# Nanobody substitutions against a DUF559 domain-containing protein

Target, a DUF559 domain-containing protein from Caulobacteraceae: MENTSDTVRNRAKRLRRTMGLSERRLWRLLRANQLDGLHFRRQHPLGPFFLDFYCHAARLVVEVDGGAHSIPGRSEQDRKRDQWLDERGVSTLRLPDHLVENDINGALFEIRRAITTRLGTTEQP

Starting nanobody (VHH): QVQLVESGGGSAQPGGSLRLSCAVSGSDFDINSAGWFRQAPGKQRELVARIYALTGRINYADSVKGRFTISRDNGWNTVYLQSNSLKPEDSAVYYCNVKVWDLRLGEIADYWGQGTQVTVSS

Here is the predicted structure of the unmutated complex.
């Protein structure tokens, strides 16, 4: 028996499916089309990237960022990724982990604002 | 908490119209959306129409599209369902639903009215 590749793949799948606390809290608000009937997908593949939470209708990515500034080169990598997405019509909203953990209302406000910017709003009946 | 009271139900002839109203009252709340559901005897409750607060997007069941119109006042104090070109198949108890953001729990809370009967003669 030498099926090591399947075992490693299965472990990698489990690790990739594990969400941090902040991502789980945010997903509880975004799942099941709860926000404005919009469908968000977790870990959506697009080009060379996996997107934390992607809404195709709004062409919007919401990313929870646990410390980009503390990792050398991370801010530049994020900037290049965001530009690559932007050139393809996809906007990125990057939320600090501590915002989601400590001020979920503020996190939701930022997501709502991004949605409104991308899709507009209907003010009156 | 949020309280919902429906009105405007009753009997109609085929091809007729009814306007359902849902009075929304309670403490200050952060609204996600409002909608109308219906349930005929022996069937599951089904969505009729929903209007979302953020962008004003509206979702209608295919069976009522073009005949029914959901709307609300600016303050979300009243939600309406204008039901035109009524058919016997539209006979059901109609329920108002409001979804509210409950950010203390990181959830959405559902509130339901008691229902109002719509009966369309054959």
């Amino acid at each position: 028996m030498e099926n090591t590749s399947d075992t490693v793949r299965n472990r990698a799948k489990r690790l990739r499916r594990t969400m941090g606390l902040s991502e789980r809290r945010l997903w509880r608000l975004l799942r099941a089309n709860q926000l404005d009937g919009l469908h968000f997908r977790r870990q959506h593949p697009l080009g060379p990237f996996f997107l934390d939470f992607y809404c195709h209708a709004a062409r919007l990515v919401v990313e929870v960022d646990g410390g980009a500034h503390s990792i050398p080169g991370r801010s530049e990598q994020d900037r290049k990724r965001d530009q690559w997405l932007d050139e393809r019509g996809v906007s990125t909203l990057r939320l600090p982990d501590h915002l989601v953990e400590n001020d979920i209302n503020g996190a939701l406000f930022e997501i709502r604002r991004a949605i409104t910017t991308r899709l507009g709003t209907t003010e009156q009946p | 908490q949020v309280q919902l009271v429906e009105s405007g139900g009753g009997s109609a002839q085929p091809g007729g119209s009814l306007r359902l109203s849902c009075a929304v009252s309670g403490s200050d709340f952060d609204i996600n959306s409002a909608g109308w559901f219906r349930q005929a005897p022996g069937k599951q409750r089904e969505l009729v129409a929903r209007i979302y607060a953020l962008t004003g997007r509206i979702n209608y069941a295919d069976s009522v599209k073009g005949r029914f119109t959901i709307s609300r006042d600016n303050g979300w104090n009243t939600v309406y369902l204008q039901s035109n070109s009524l058919k016997p198949e539209d006979s059901a108890v109609y329920y108002c639903n409001v979804k509210v953001w409950d950010l203390r729990l990181g959830e959405i809370a559902d509130y339901w009215g008691q229902g109002t009967q719509v009966t369309v003669s054959s």

The site combines helical target residues, including L29, L108, R112 and I115, with loops around D36 and T121. Initially, the binder's CDR1 reaches target Q34 and R112, CDR2 lies against target D36, and CDR3 covers a hydrophobic patch around target L29 and L108. Numbering is sequential along each chain, with no antibody scheme.

Every structure, and every gain, loss or tie, is a computational estimate rather than a measurement. Each variant is built on and compared with the template, the best design so far. Substitutions are always in the binder.

## CDR1 and CDR2 along the target's D36 loop

The first variant is D30L+T55S. Binder D30 forms a salt bridge with target R112, while T55 packs and hydrogen-bonds against target D36 and makes a backbone bond to target T122. The pair ranks better and becomes the template. The pose shifts: L30 packs on target F109, and S55 keeps the D36 hydrogen bonds but neither the packing nor the T122 bond. Binder W101 and L103 give up some packing and gain hydrogen bonds to target N105. The new seating may outweigh the lost salt bridge, though neither substitution can be credited alone.

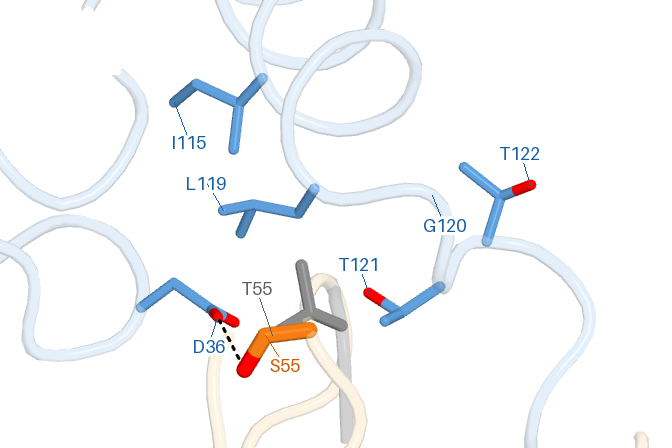
T55S near target D36, L119 and T122, with the old side chain gray, the new one orange and target residues blue. These views use one predicted model apiece and draw its polar contacts as dashes; the text follows the consensus of the predictions, so the two can differ.

Next comes N32D+A53K+K99R. Binder N32 hydrogen-bonds to the backbone of target Q34 and D36, A53 makes a backbone bond to target D36, and K99 has no steady contact. The predicted effect is positive, and all three are carried forward. D32 packs on target L35, both D36 bonds persist, R99 grazes target N33 and Q34, and binder I31 gains a backbone bond to target R112. These additions may offset the like charges now close together: binder D32 with target D36, and binder K53 with target R112.

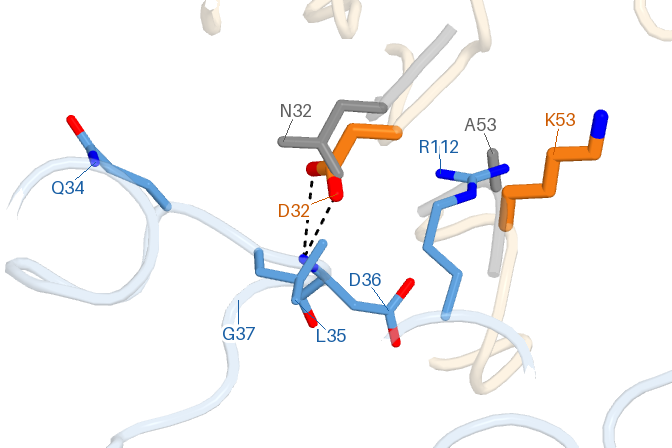
N32D and A53K beside target Q34, L35, D36 and R112.

G56Q adds a side chain where the binder has no steady target contact. This variant is expected to be a stronger binder and takes over as template. Q56 packs on target E123, probably extending the interface onto a loop that glycine could not reach, with a polar group suited to that surface.

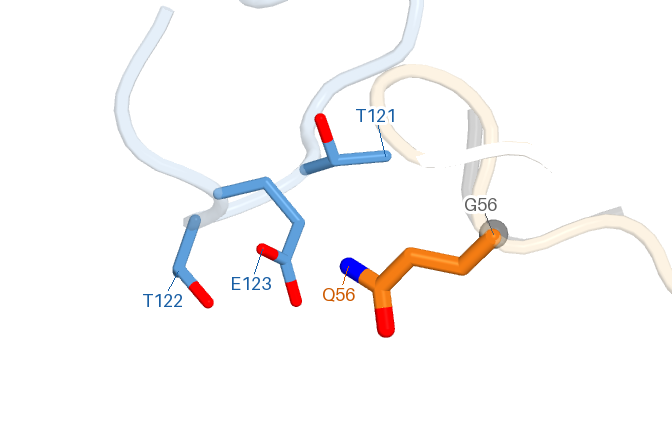
G56Q beside target T121, T122 and E123.

I31R+Y52R+S55R introduces three arginines. Binder I31 has its backbone bond to target R112, Y52 rests on target D36 and G37, and S55 hydrogen-bonds to target D36. The calculation strongly disfavors the combination, and the template stays. No reliable pose emerges. Although D36 is acidic, long charged side chains may not fit where the binder approaches it so closely.

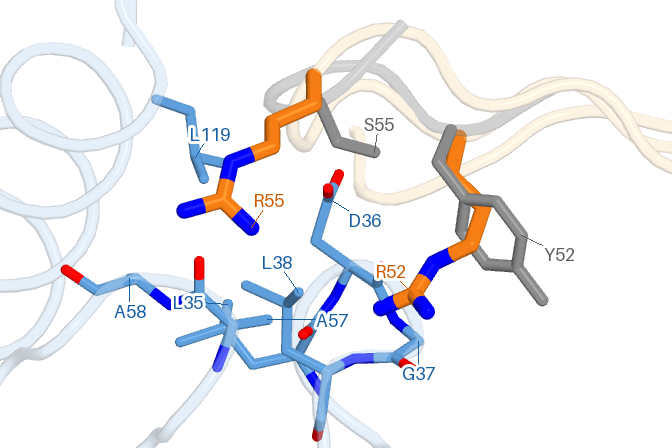
Y52R and S55R near target D36, G37 and L119, with the variant laid onto the earlier design's pose.

D28T+F29I changes two CDR1 residues that lack steady target contacts. It ranks far worse and is dropped. In a shifted pose, I29 makes a backbone bond to target R112, but binder L30 and I31 lose their contacts with that arginine, and K53 loses its bond to target D36. The original residues may matter by shaping CDR1.

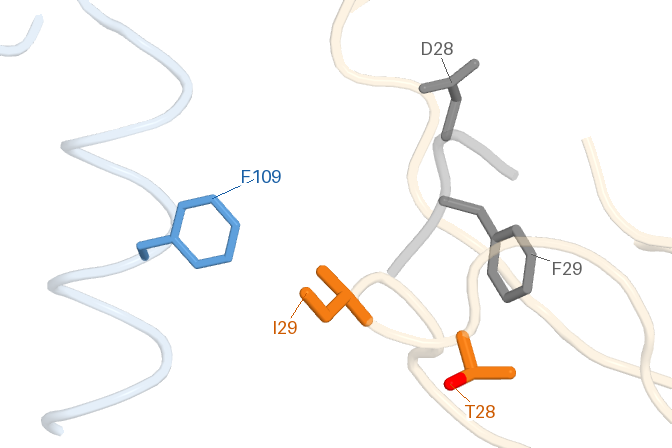
F29I and D28T near target F109, with the old binder laid onto the new pose.

## CDR3 and the helix bearing target N105

In W101F+L103P, binder W101 starts out packed on target L29, I104 and L108 and hydrogen-bonded to target N105. Binder L103 packs on N105 and bonds to it through the backbone. The predicted effect is strongly negative, so neither is kept. The complex has no dependable pose, perhaps because both anchors at N105 are disturbed together.

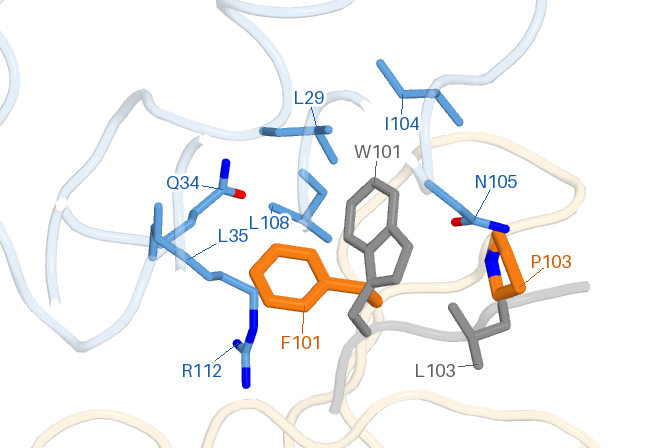
W101F and L103P by target L29, I104, N105 and L108.

W101F+G106L pairs the same tryptophan replacement with a change at a glycine that only brushes target I104 and N105. This variant is expected to be a much weaker binder and is set aside. Again the nanobody cannot be placed with confidence, so contacts offer no explanation.

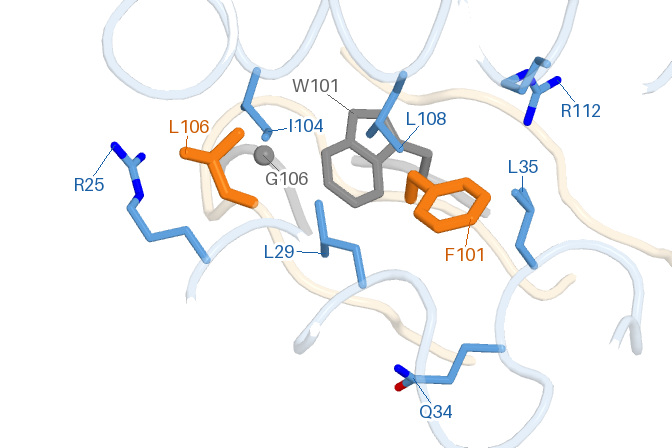
W101F and G106L near target L29, L35, I104 and L108.

F29I+R104P alters CDR1 and CDR3 at positions with no steady hold on the target. It ranks worse, leaving the template unchanged. I29 makes no steady contact, and P104 just reaches target N105. Binder W101 gains packing on target Q34 and L35, but Q56 and the framework residue R72 lose their packing and salt bridge, respectively, with target E123. The binder's I31 bond to target R112 disappears, as in the earlier F29I variant, which suggests that F29 supports CDR1 indirectly.

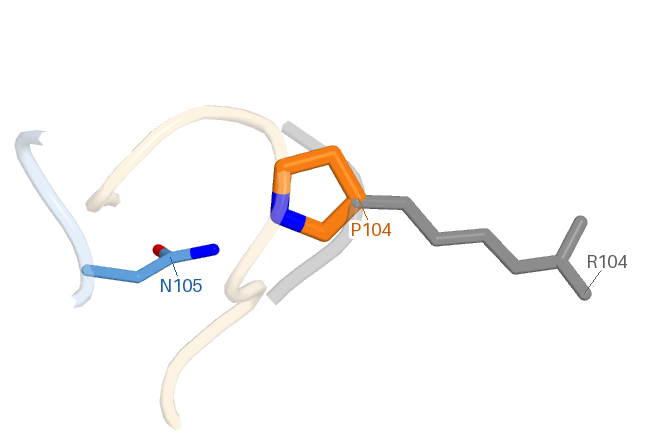
R104P beside target N105.

L103P+R104P places consecutive prolines in CDR3, replacing the leucine that contacts target N105 and its uninvolved neighbor. The calculation disfavors it, and it is not kept. P103 retains the backbone bond but not the packing, and P104 makes only glancing contact with N105. Binder W101 trades target I104 for Q34 and L35, and Q56 and R72 again release target E123. A stiffer loop may seat the whole binder differently.

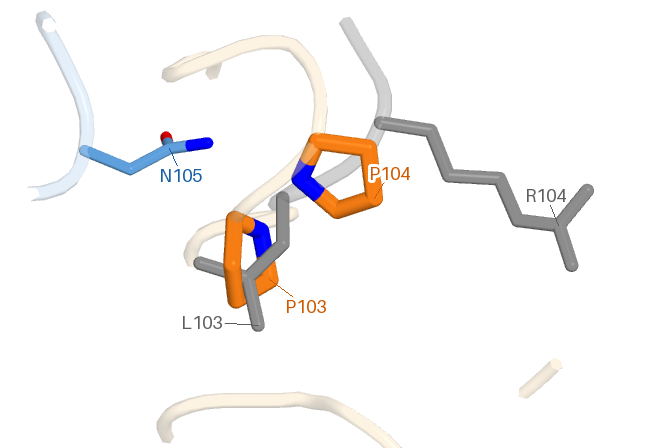
L103P and R104P beside target N105.

L103P+E107R combines that change at target N105 with a charge reversal at binder E107, which has no steady contact in the template. The variant ranks far worse and is discarded. P103 keeps its backbone bond, while R107 only skims target L29. Binder W101 leaves target I104, and Q56 leaves target E123. The arginine appears to offer little in return.

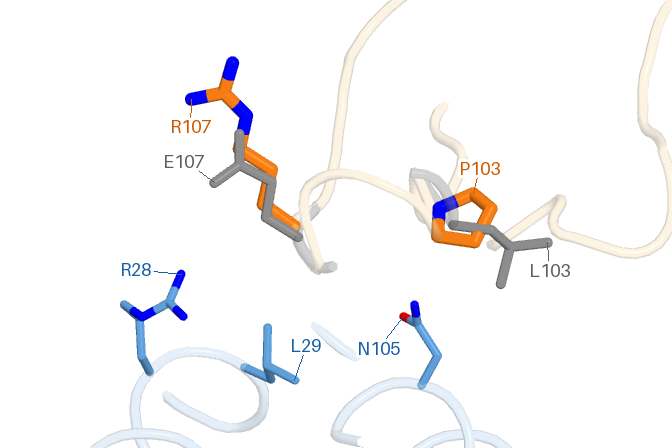
L103P and E107R near target R28, L29 and N105.

W101F alone tests the tryptophan that spans target L29, I104, N105 and L108. The predicted effect is negative, and tryptophan stays. F101 packs on target L29, L35 and L108, but has neither the I104 contact nor the N105 bond. Binder I108 picks up target L29, while Q56 loses target E123. Phenylalanine is smaller and lacks the indole NH, so it probably fills only part of tryptophan's role.

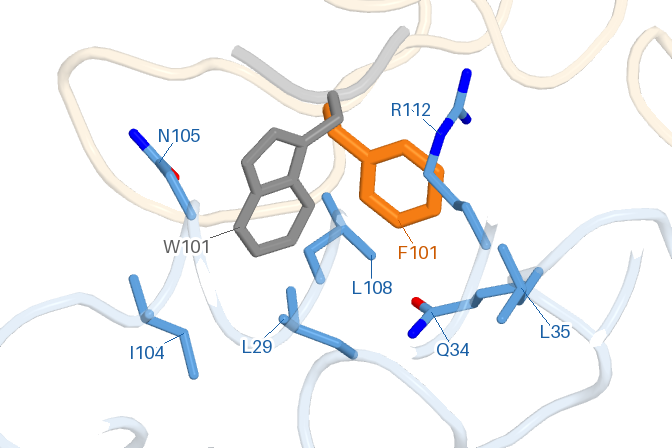
W101F among target L29, L35, I104, N105 and L108.

W101F+L103P+R104P replaces both binder residues that hold target N105, together with the noncontacting R104. A much weaker binder is expected, and the template stands. No convincing pose is found, so the second proline evidently does not rescue W101F+L103P.

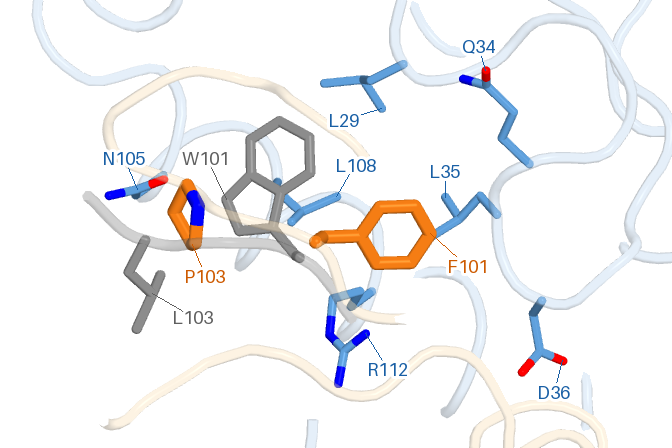
W101F and L103P near target L29, N105 and L108, with the variant laid onto the earlier design's pose.

## Side chains around target D36, N105 and R112

Y52I replaces the binder ring lying on target D36 and G37. It is strongly disfavored and goes no further. The model settles on no reliable pose. A flat aromatic ring plausibly suits the exposed backbone at a glycine better than a branched side chain does.

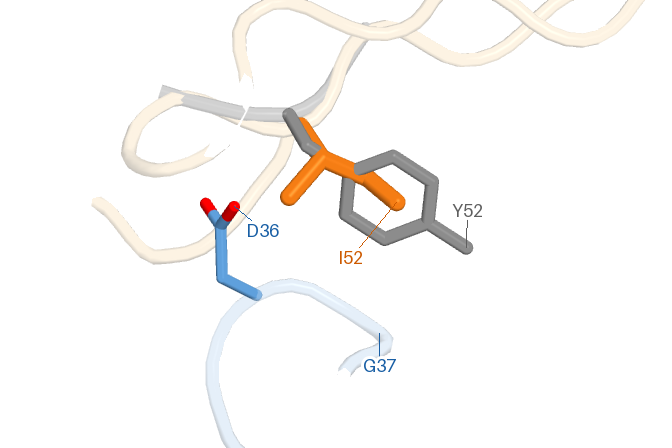
Y52I by target D36 and G37, with the variant laid onto the earlier design's pose.

L103P by itself changes the residue that packs and hydrogen-bonds against target N105. It ranks far worse, so leucine remains. The backbone bond survives without the packing. Binder L54 loses its backbone bond to target T121, and K53 moves away from target R112. Lost packing and a constrained backbone may contribute, but the contacts do not explain why the penalty is milder in L103P+R104P.

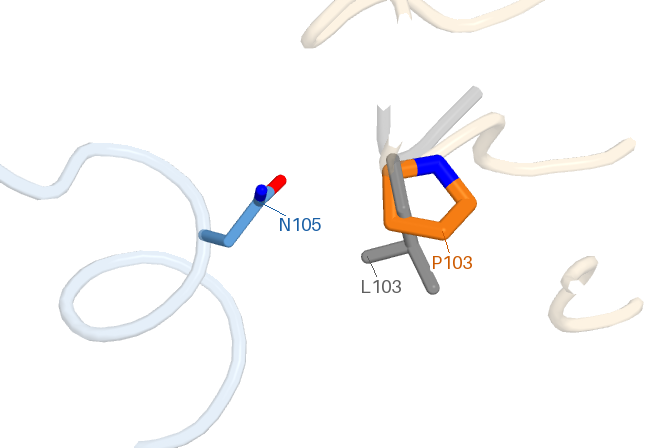
L103P beside target N105.

L54G removes a side chain that packs on target D36, R112 and I115, at a position making backbone bonds to target D36 and T121. The predicted effect is strongly negative, and the substitution is rejected. No trustworthy pose remains. Glycine probably leaves a hydrophobic gap and loosens CDR2.

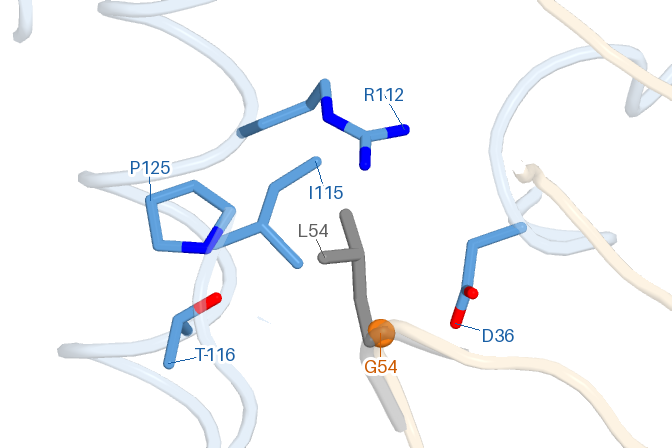
L54G near target D36, R112 and I115, with the variant laid onto the earlier design's pose.

I31L+G106L changes binder I31, backbone-bonded to target R112, and G106, in light contact with target I104 and N105. This pair is expected to be a weaker binder and is not adopted. L31 keeps the bond, L106 packs on target L29 and I104, and binder S55 reaches target L119. However, binder W101 loses target I104 and N105 in favor of Q34 and L35, and L103 stops packing on N105. The added leucine at 106 may compete with tryptophan for the patch.

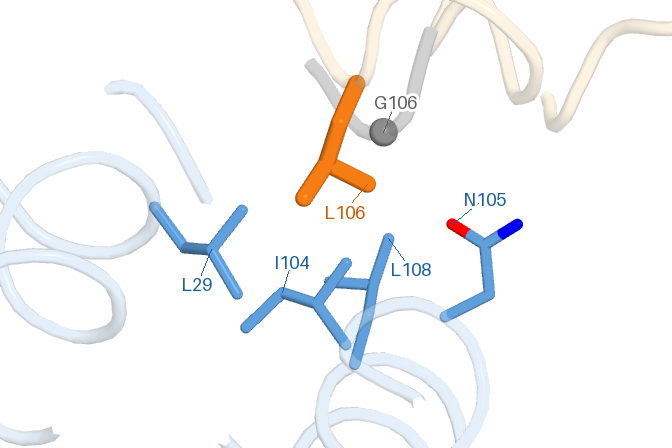
G106L near target L29, I104, N105 and L108.

L54I+D102F alters the leucine wedged among target D36, R112 and I115, and an aspartate at the fringe of target N105. It ranks far worse, and the template holds. I54 keeps that packing and adds target T116, but loses the T121 bond, while F102 remains peripheral. Binder K53 loses its bond to target D36, and W101 again swaps target I104 and N105 for Q34 and L35. Either substitution could be unsettling the fit.

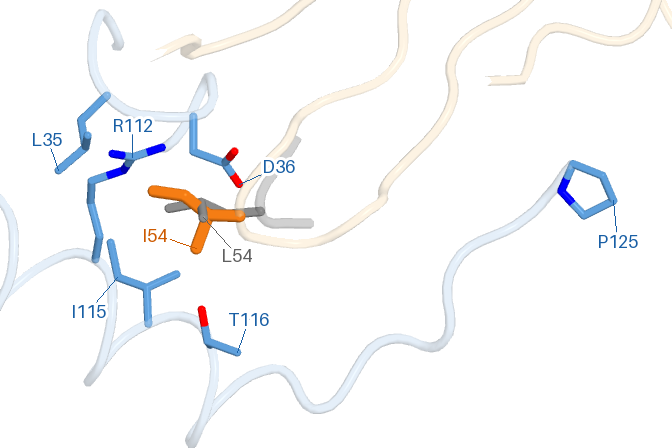
L54I among target D36, R112, I115 and T116.

## The whole interface

The best design carries D30L+N32D+A53K+T55S+G56Q+K99R. It ranks far better than the start, and its interface is predicted with confidence.

Final nanobody: QVQLVESGGGSAQPGGSLRLSCAVSGSDFLIDSAGWFRQAPGKQRELVARIYKLSQRINYADSVKGRFTISRDNGWNTVYLQSNSLKPEDSAVYYCNVRVWDLRLGEIADYWGQGTQVTVSS

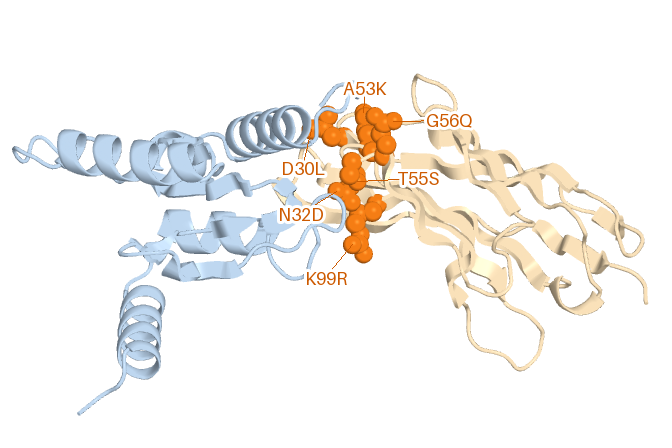
The final complex, with the target pale blue, the binder pale orange and side chains that differ from the start as orange spheres.

The predictions favor close hydrogen bonding to the target's D36 loop from binder positions 32 and 53 to 55, supported by an aromatic Y52, a hydrophobic L54 against target R112 and I115, and a small hydroxyl side chain at 55. Binder L30 and the I31 backbone also hold target R112. Binder Q56 extends the interface to target E123, which framework R72 and W76 engage as well.

In CDR3, the calculations prefer tryptophan at 101, covering target L29, I104 and L108 while bonding to N105, and leucine at 103. They disfavor phenylalanine at 101, proline at 103, isoleucine at 52 and glycine at 54. Clustered arginines near target D36 and variants containing F29I or G106L also fare poorly, though those changes appear only in combinations. New hydrophobic contacts are not predicted to pay off when they come at the cost of the established ones.